Biochemist: The target is the acyl carrier protein of Nitrosomonas marina: MSANKVVKGILSEKLGVDRRSIRMESRIGDDLGADSLKYLEIIIALESGLDIRIEDADAEKVVTVRDLLDVVRNEVDLKRQAKAA

The starting minibinder is: SEEEELLEELEEIEERIEELEEEMREVVEEEREEAEEGGAPGSSPFHGHNPRERELFREIMELHRRRREVKRRLRALR

Structural biologist: Every structure and binding outcome here comes from computation rather than experiment.

Biochemist: Does F57Y strengthen the binder's hold on the target?

Structural biologist: Yes, predicted binding strengthens, and this becomes the working design. In the binder's second helix, Phe57 lies against the target's Tyr39 and Leu40. Tyrosine keeps Leu40 and trades Tyr39 for Asp56, though the binder's Arg54 loses its salt bridge to target Glu60. A ring with a polar tip may suit this border between greasy and acidic surface.

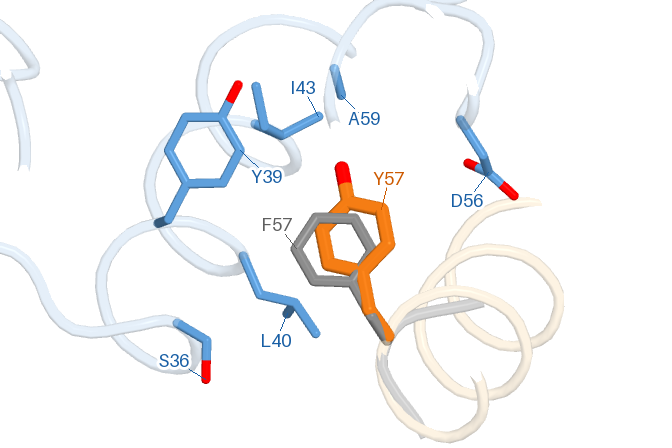
F57Y near target Tyr39, Leu40 and Asp56, with the old side chain gray, the new one orange and target residues blue. Throughout, dashed lines are the polar contacts of just the one model drawn; the text counts only contacts that most of the models share.

Biochemist: Determine whether binding rises after H64L and R68M.

Structural biologist: No, it falls sharply in the prediction. Further along that helix, Leu64 meets the target's Ile44 as histidine does, while Met68 keeps target Ser48 but loses Glu47. Contacts with the target's Asp35 and Ser36 also go. Removing a positive charge beside acidic residues may hurt, but the two mutations aren't separated.

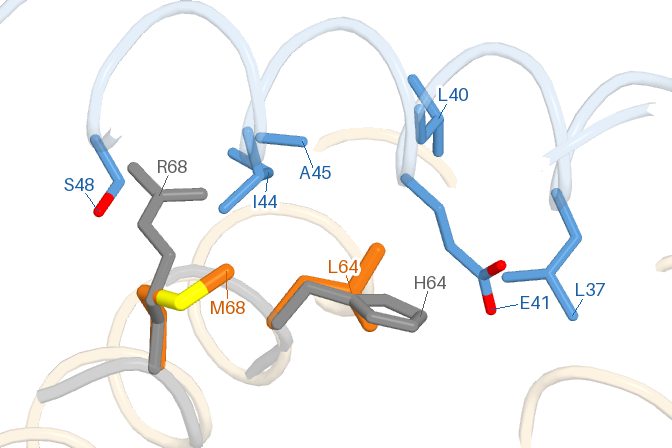
H64L and R68M near target Ile44 and Ser48, with the old binder laid onto the new pose.

Biochemist: How does binding shift, if at all, with R68Y?

Structural biologist: The prediction shifts downward. Tyrosine stays against the target's Ser48 and hydrogen-bonds to Asp51, but gives up Glu47. A neutral ring seems a poor substitute for arginine in this acidic patch.

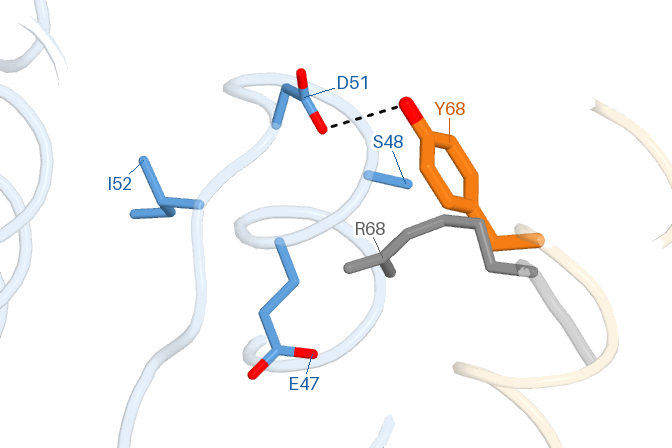
R68Y near target Glu47, Ser48 and Asp51.

Biochemist: Imagine the working design with S43L and Y57S. How would its affinity compare?

Structural biologist: Predicted affinity is lower. Position 43, in the binder's loop, only grazes the target either way. Ser57 loses the target's Asp56 and hardly reaches Leu40, and nearby salt bridges reshuffle. Losing the ring is the likelier cause, though it isn't isolated.

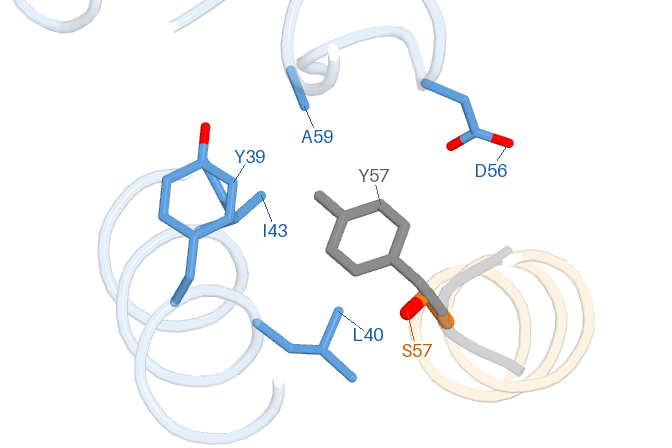
Y57S near target Tyr39, Leu40 and Asp56.

Biochemist: Do E21T and P45T strengthen the hold?

Structural biologist: Yes, modelled binding strengthens, and both join the working design. Thr21, in the first helix, brushes the target's Leu37, where glutamate has no steady contact. In the loop, Thr45 abandons proline's contacts with target Ile28, Ser36 and Tyr39. However, the binder's Phe46 gains target Asp35, and its His47 settles against target Tyr39 and Glu60. Removing proline may let the loop reseat, but neither mutation can take sole credit.

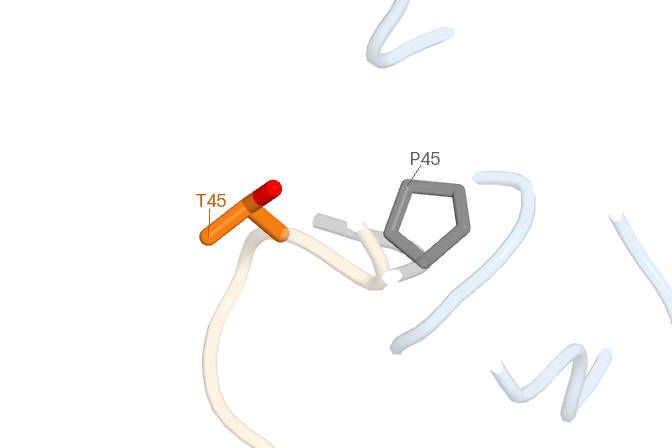
P45T, with the old binder laid onto the new pose and no target residue close enough to draw.

Biochemist: Determine whether binding rises after E53H and R65W.

Structural biologist: No, computed binding falls steeply. Both sit in the second helix. His53 loses glutamate's hydrogen bond to the target's Ser36. Arg65 forms salt bridges with target Glu47 and Asp56 and hydrogen-bonds to the Ile54 backbone, whereas tryptophan merely skims Glu47. Either loss could matter.

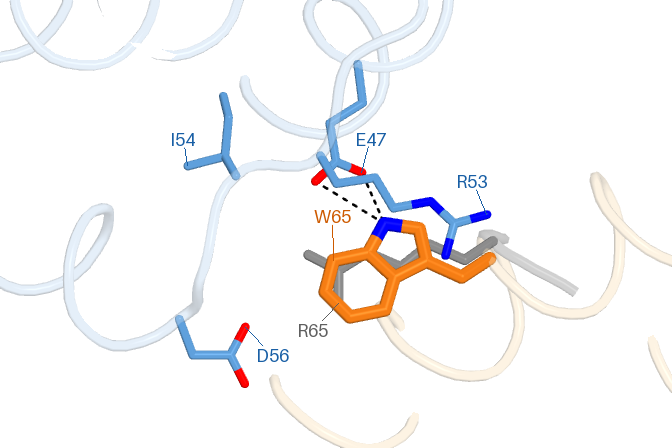
R65W near target Glu47, Arg53, Ile54 and Asp56.

Biochemist: Can you tell me how binding shifts with S43A and I60Y?

Structural biologist: Downward, by prediction. Ala43 just brushes the target's Asp30. In the second helix, Ile60 rests on target Leu40, and tyrosine extends that to Leu37 and Ile44. Yet the target's Ser36 loses the binder's Met24 and its hydrogen bond with Glu53, pairing with binder Tyr57 instead. The larger ring may disturb its neighbours.

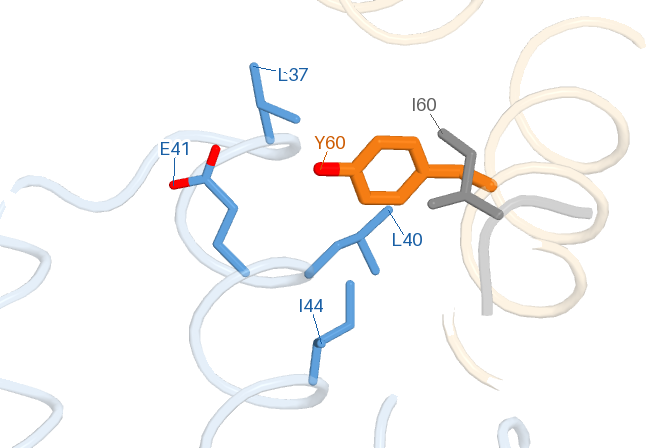
I60Y near target Leu37, Leu40 and Ile44.

Biochemist: Imagine a version differing only by M24F and R58M. How would affinity compare?

Structural biologist: Predicted affinity is comparable, so neither is kept. Phe24, in the first helix, adds the target's Leu40 to methionine's contacts with Ser36 and Leu37. Met58, in the second, leans on target Asp56, which arginine only grazes. The extra contact brings no evident gain.

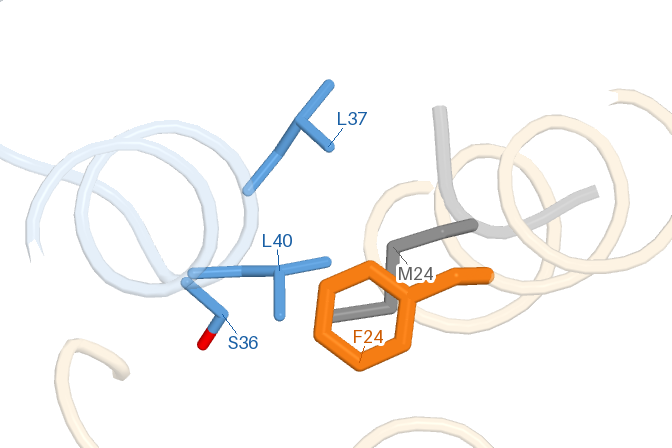
M24F near target Ser36, Leu37 and Leu40.

Biochemist: Does R68Y strengthen the hold of the current working design?

Structural biologist: No, predicted binding weakens. Here Arg68 makes salt bridges with the target's Glu47 and Asp51, hydrogen-bonds to the Glu47 backbone and touches Ser48. Tyrosine offers only a hydrogen bond to Asp51, apparently too little in exchange.

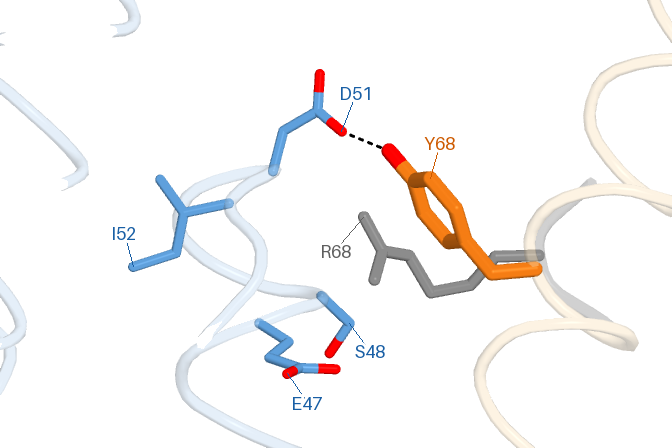
R68Y near target Glu47, Ser48, Asp51 and Ile52.

Biochemist: Determine whether binding rises after S43K.

Structural biologist: No, it stays flat in the model, and serine remains. Neither side chain holds a steady target contact from this loop position. Nearby, the binder's Thr45 gains a backbone hydrogen bond to target Ser36, while its Phe46 loses target Asp35.

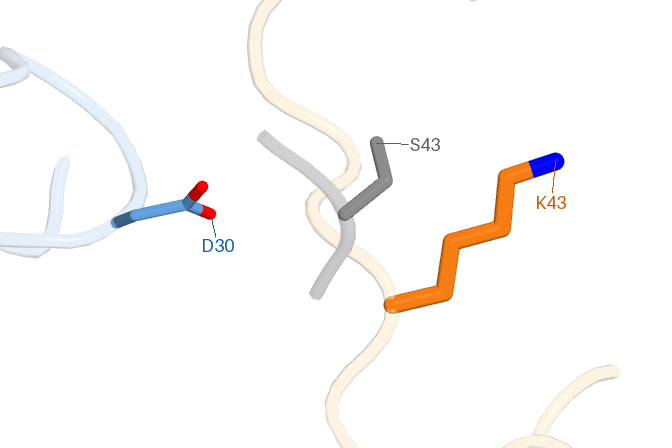
S43K near target Asp30.

Biochemist: What shift, if any, comes with R68K?

Structural biologist: Essentially none is predicted, so arginine stays. Lysine preserves the salt bridge to the target's Asp51 and hydrogen-bonds to the backbone of Glu47 and Ile52. Set beside tyrosine, this suggests that a flexible, positive side chain is what counts.

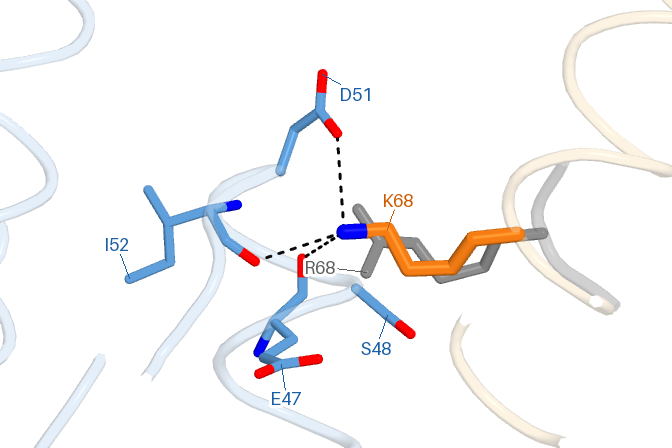
R68K near target Glu47, Asp51 and Ile52.

Biochemist: Imagine making R32K and M61L. How would affinity compare?

Structural biologist: Predicted affinity is higher, and both enter the working design. Lys32, in the first helix, retains the salt bridge to the target's Asp35 and also nestles against it. Leu61, in the second, keeps target Leu40 and Ile43 but lets go of Ile44, while the binder's Met24 gains Leu40. The hydrophobic fit may be snugger, although binder Arg65 loses its bridge to target Asp56, and the credit can't be divided.

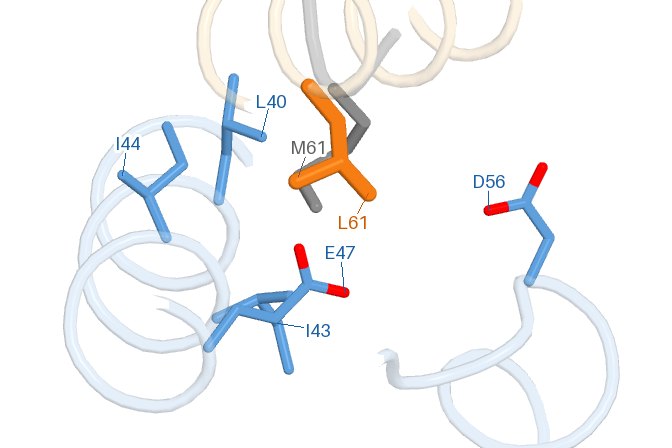
M61L near target Leu40, Ile43 and Ile44.

Biochemist: Do V28I and R68Y together strengthen the hold?

Structural biologist: No, modelled binding weakens. In the first helix, Ile28 adds the target's Leu37 to valine's contact with Asp35. Tyr68 replaces the salt bridge to target Asp51 with packing and a hydrogen bond. Since R68Y alone fares poorly, V28I needn't be at fault.

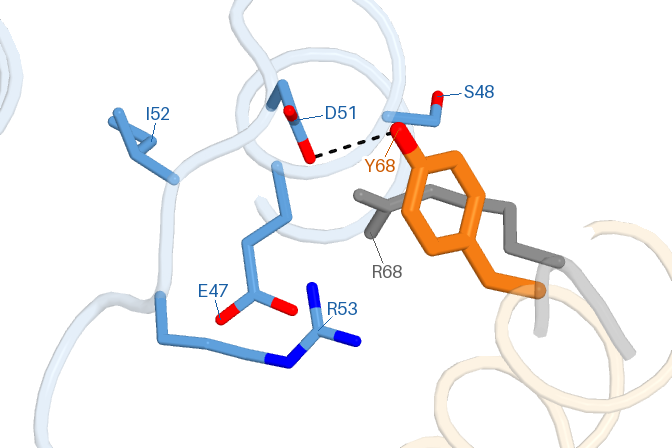
R68Y near target Glu47, Ser48, Asp51 and Arg53.

Biochemist: Determine whether binding rises after R25K and R68Y.

Structural biologist: No, the prediction falls. Lys25, in the first helix, lies against the target's Leu37 just as arginine does. Tyr68 keeps target Ser48 but loses Asp51 altogether, the more probable cause.

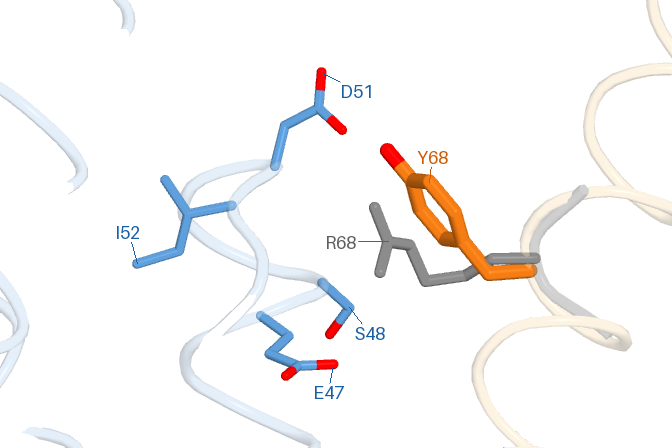
R68Y near target Glu47, Ser48 and Asp51.

Biochemist: Can you tell me whether G48A shifts binding?

Structural biologist: It makes no real predicted difference, and glycine stays. Both residues only skim the target's Ser36 from the loop. The binder's Glu53 loses some packing against that serine, without apparent cost.

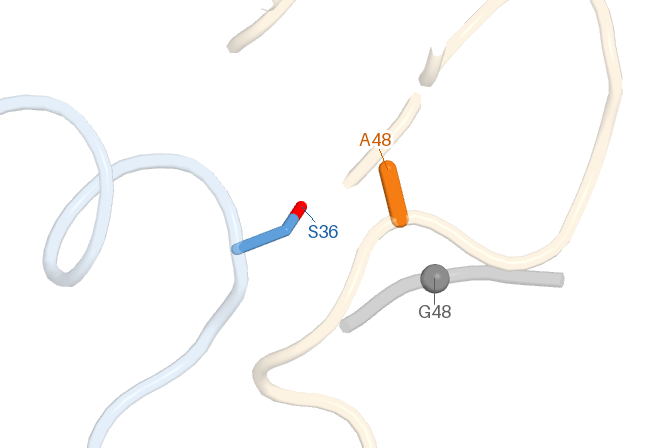
G48A near target Ser36.

Biochemist: Imagine the working design with H64N and R68Y. How would affinity compare?

Structural biologist: Computed affinity is lower. Asn64 preserves histidine's contact with the target's Ile44. Tyr68 touches and hydrogen-bonds to target Asp51, but the charge pairing is gone. That could explain the drop, leaving asparagine's own effect unknown.

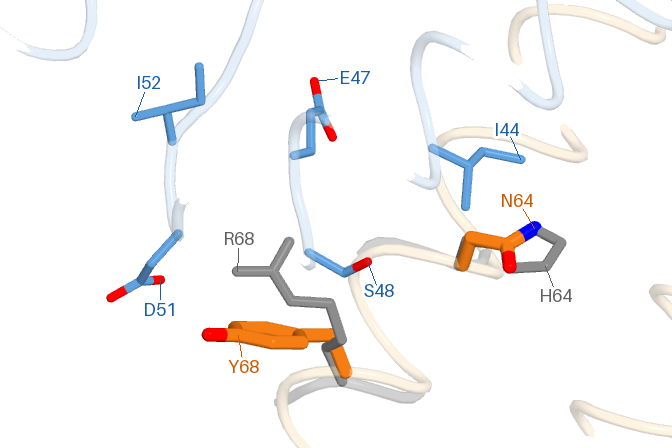
H64N and R68Y near target Ile44, Ser48 and Asp51.

Biochemist: Does R65E strengthen the hold?

Structural biologist: No, predicted binding weakens. The binder's Arg65 pairs with target Glu47 and hydrogen-bonds to the Ile54 backbone, despite sitting near the target's positive Arg53. Glutamate gains a salt bridge to Arg53, but faces Glu47 with like charge and loses the backbone bond. That looks like an unfavorable trade.

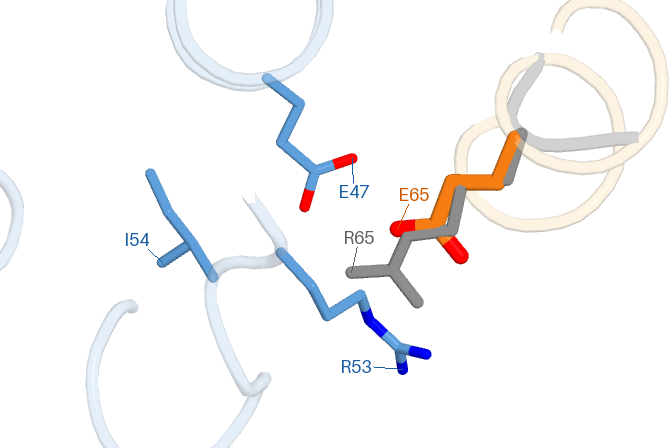
R65E near target Glu47, Arg53 and Ile54.

Biochemist: Determine whether binding rises after M24L and R68Y.

Structural biologist: No, it falls in the model. Leu24 keeps the target's Leu37 but loses methionine's reach to Ser36 and Leu40. Tyr68 again reduces the salt bridge with target Asp51 to a hydrogen bond. Both changes may contribute.

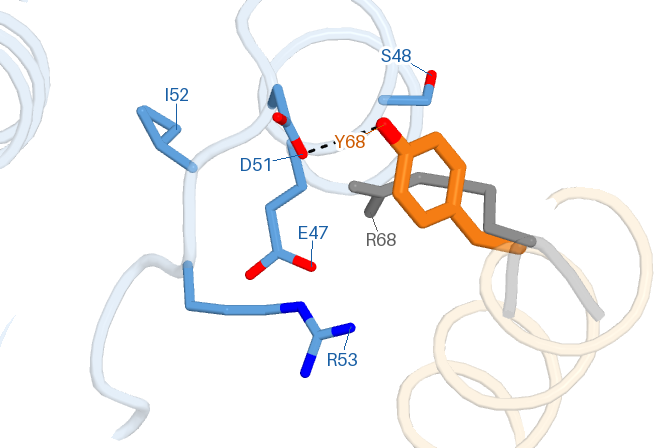
R68Y near target Ser48, Asp51 and Ile52.

Biochemist: How does binding shift, if at all, with R65A?

Structural biologist: It is predicted to shift downward. Alanine removes the repulsion from the target's Arg53, but also the Glu47 salt bridge and the Ile54 backbone bond. New backbone hydrogen bonds from the binder's loop to target Ser36 don't compensate. As with glutamate, arginine's polar partnerships seem worth more than relief from the nearby charge.

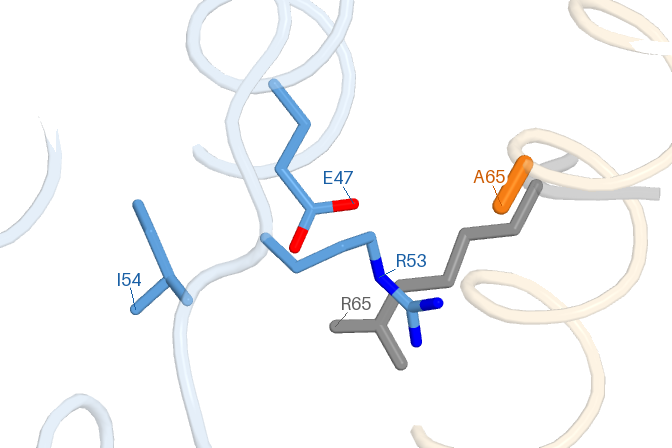
R65A near target Glu47, Arg53 and Ile54.

Biochemist: Which design comes out best?

Structural biologist: The one carrying E21T, R32K, P45T, F57Y and M61L. Its predicted binding is far better than the starting design's, and its interface is modelled with confidence.

Its sequence is: SEEEELLEELEEIEERIEELTEEMREVVEEEKEEAEEGGAPGSSTFHGHNPRERELYREILELHRRRREVKRRLRALR

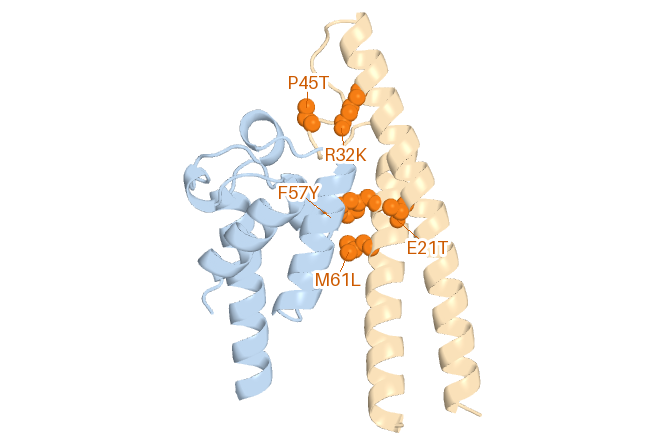
The whole final complex, with the target pale blue, the binder pale orange and side chains that differ from the start as orange spheres.

Biochemist: What does this target want from a binder?

Structural biologist: The predictions favor a hydrophobic center with charged edges. The binder's Met24, Tyr57, Ile60, Leu61 and His64 cover the target's Leu37, Leu40, Ile43 and Ile44. Tyrosine is preferred to phenylalanine at 57, and the best design has aliphatic side chains at 60 and 61. In the binder's loop, Phe46 and His47 provide rings against target Tyr39, while Glu53 in the second helix hydrogen-bonds to target Ser36.

Around that center, positive binder residues meet target acids: Lys32 with Asp35, Arg58 with Asp56, Arg65 with Glu47, and Arg68 and Arg72 with Asp51. The binder's Glu62 answers the target's Arg53. The clearest preferences are arginine at 65 and arginine or lysine at 68.

The predictions argue against alanine or glutamate at 65 and tyrosine at 68. From paired mutations only, they also caution against serine at 57, tyrosine at 60, H64L with R68M, and E53H with R65W. The single changes at loop positions 43 and 48 offer little, and added bulk is no guarantee of better predicted binding.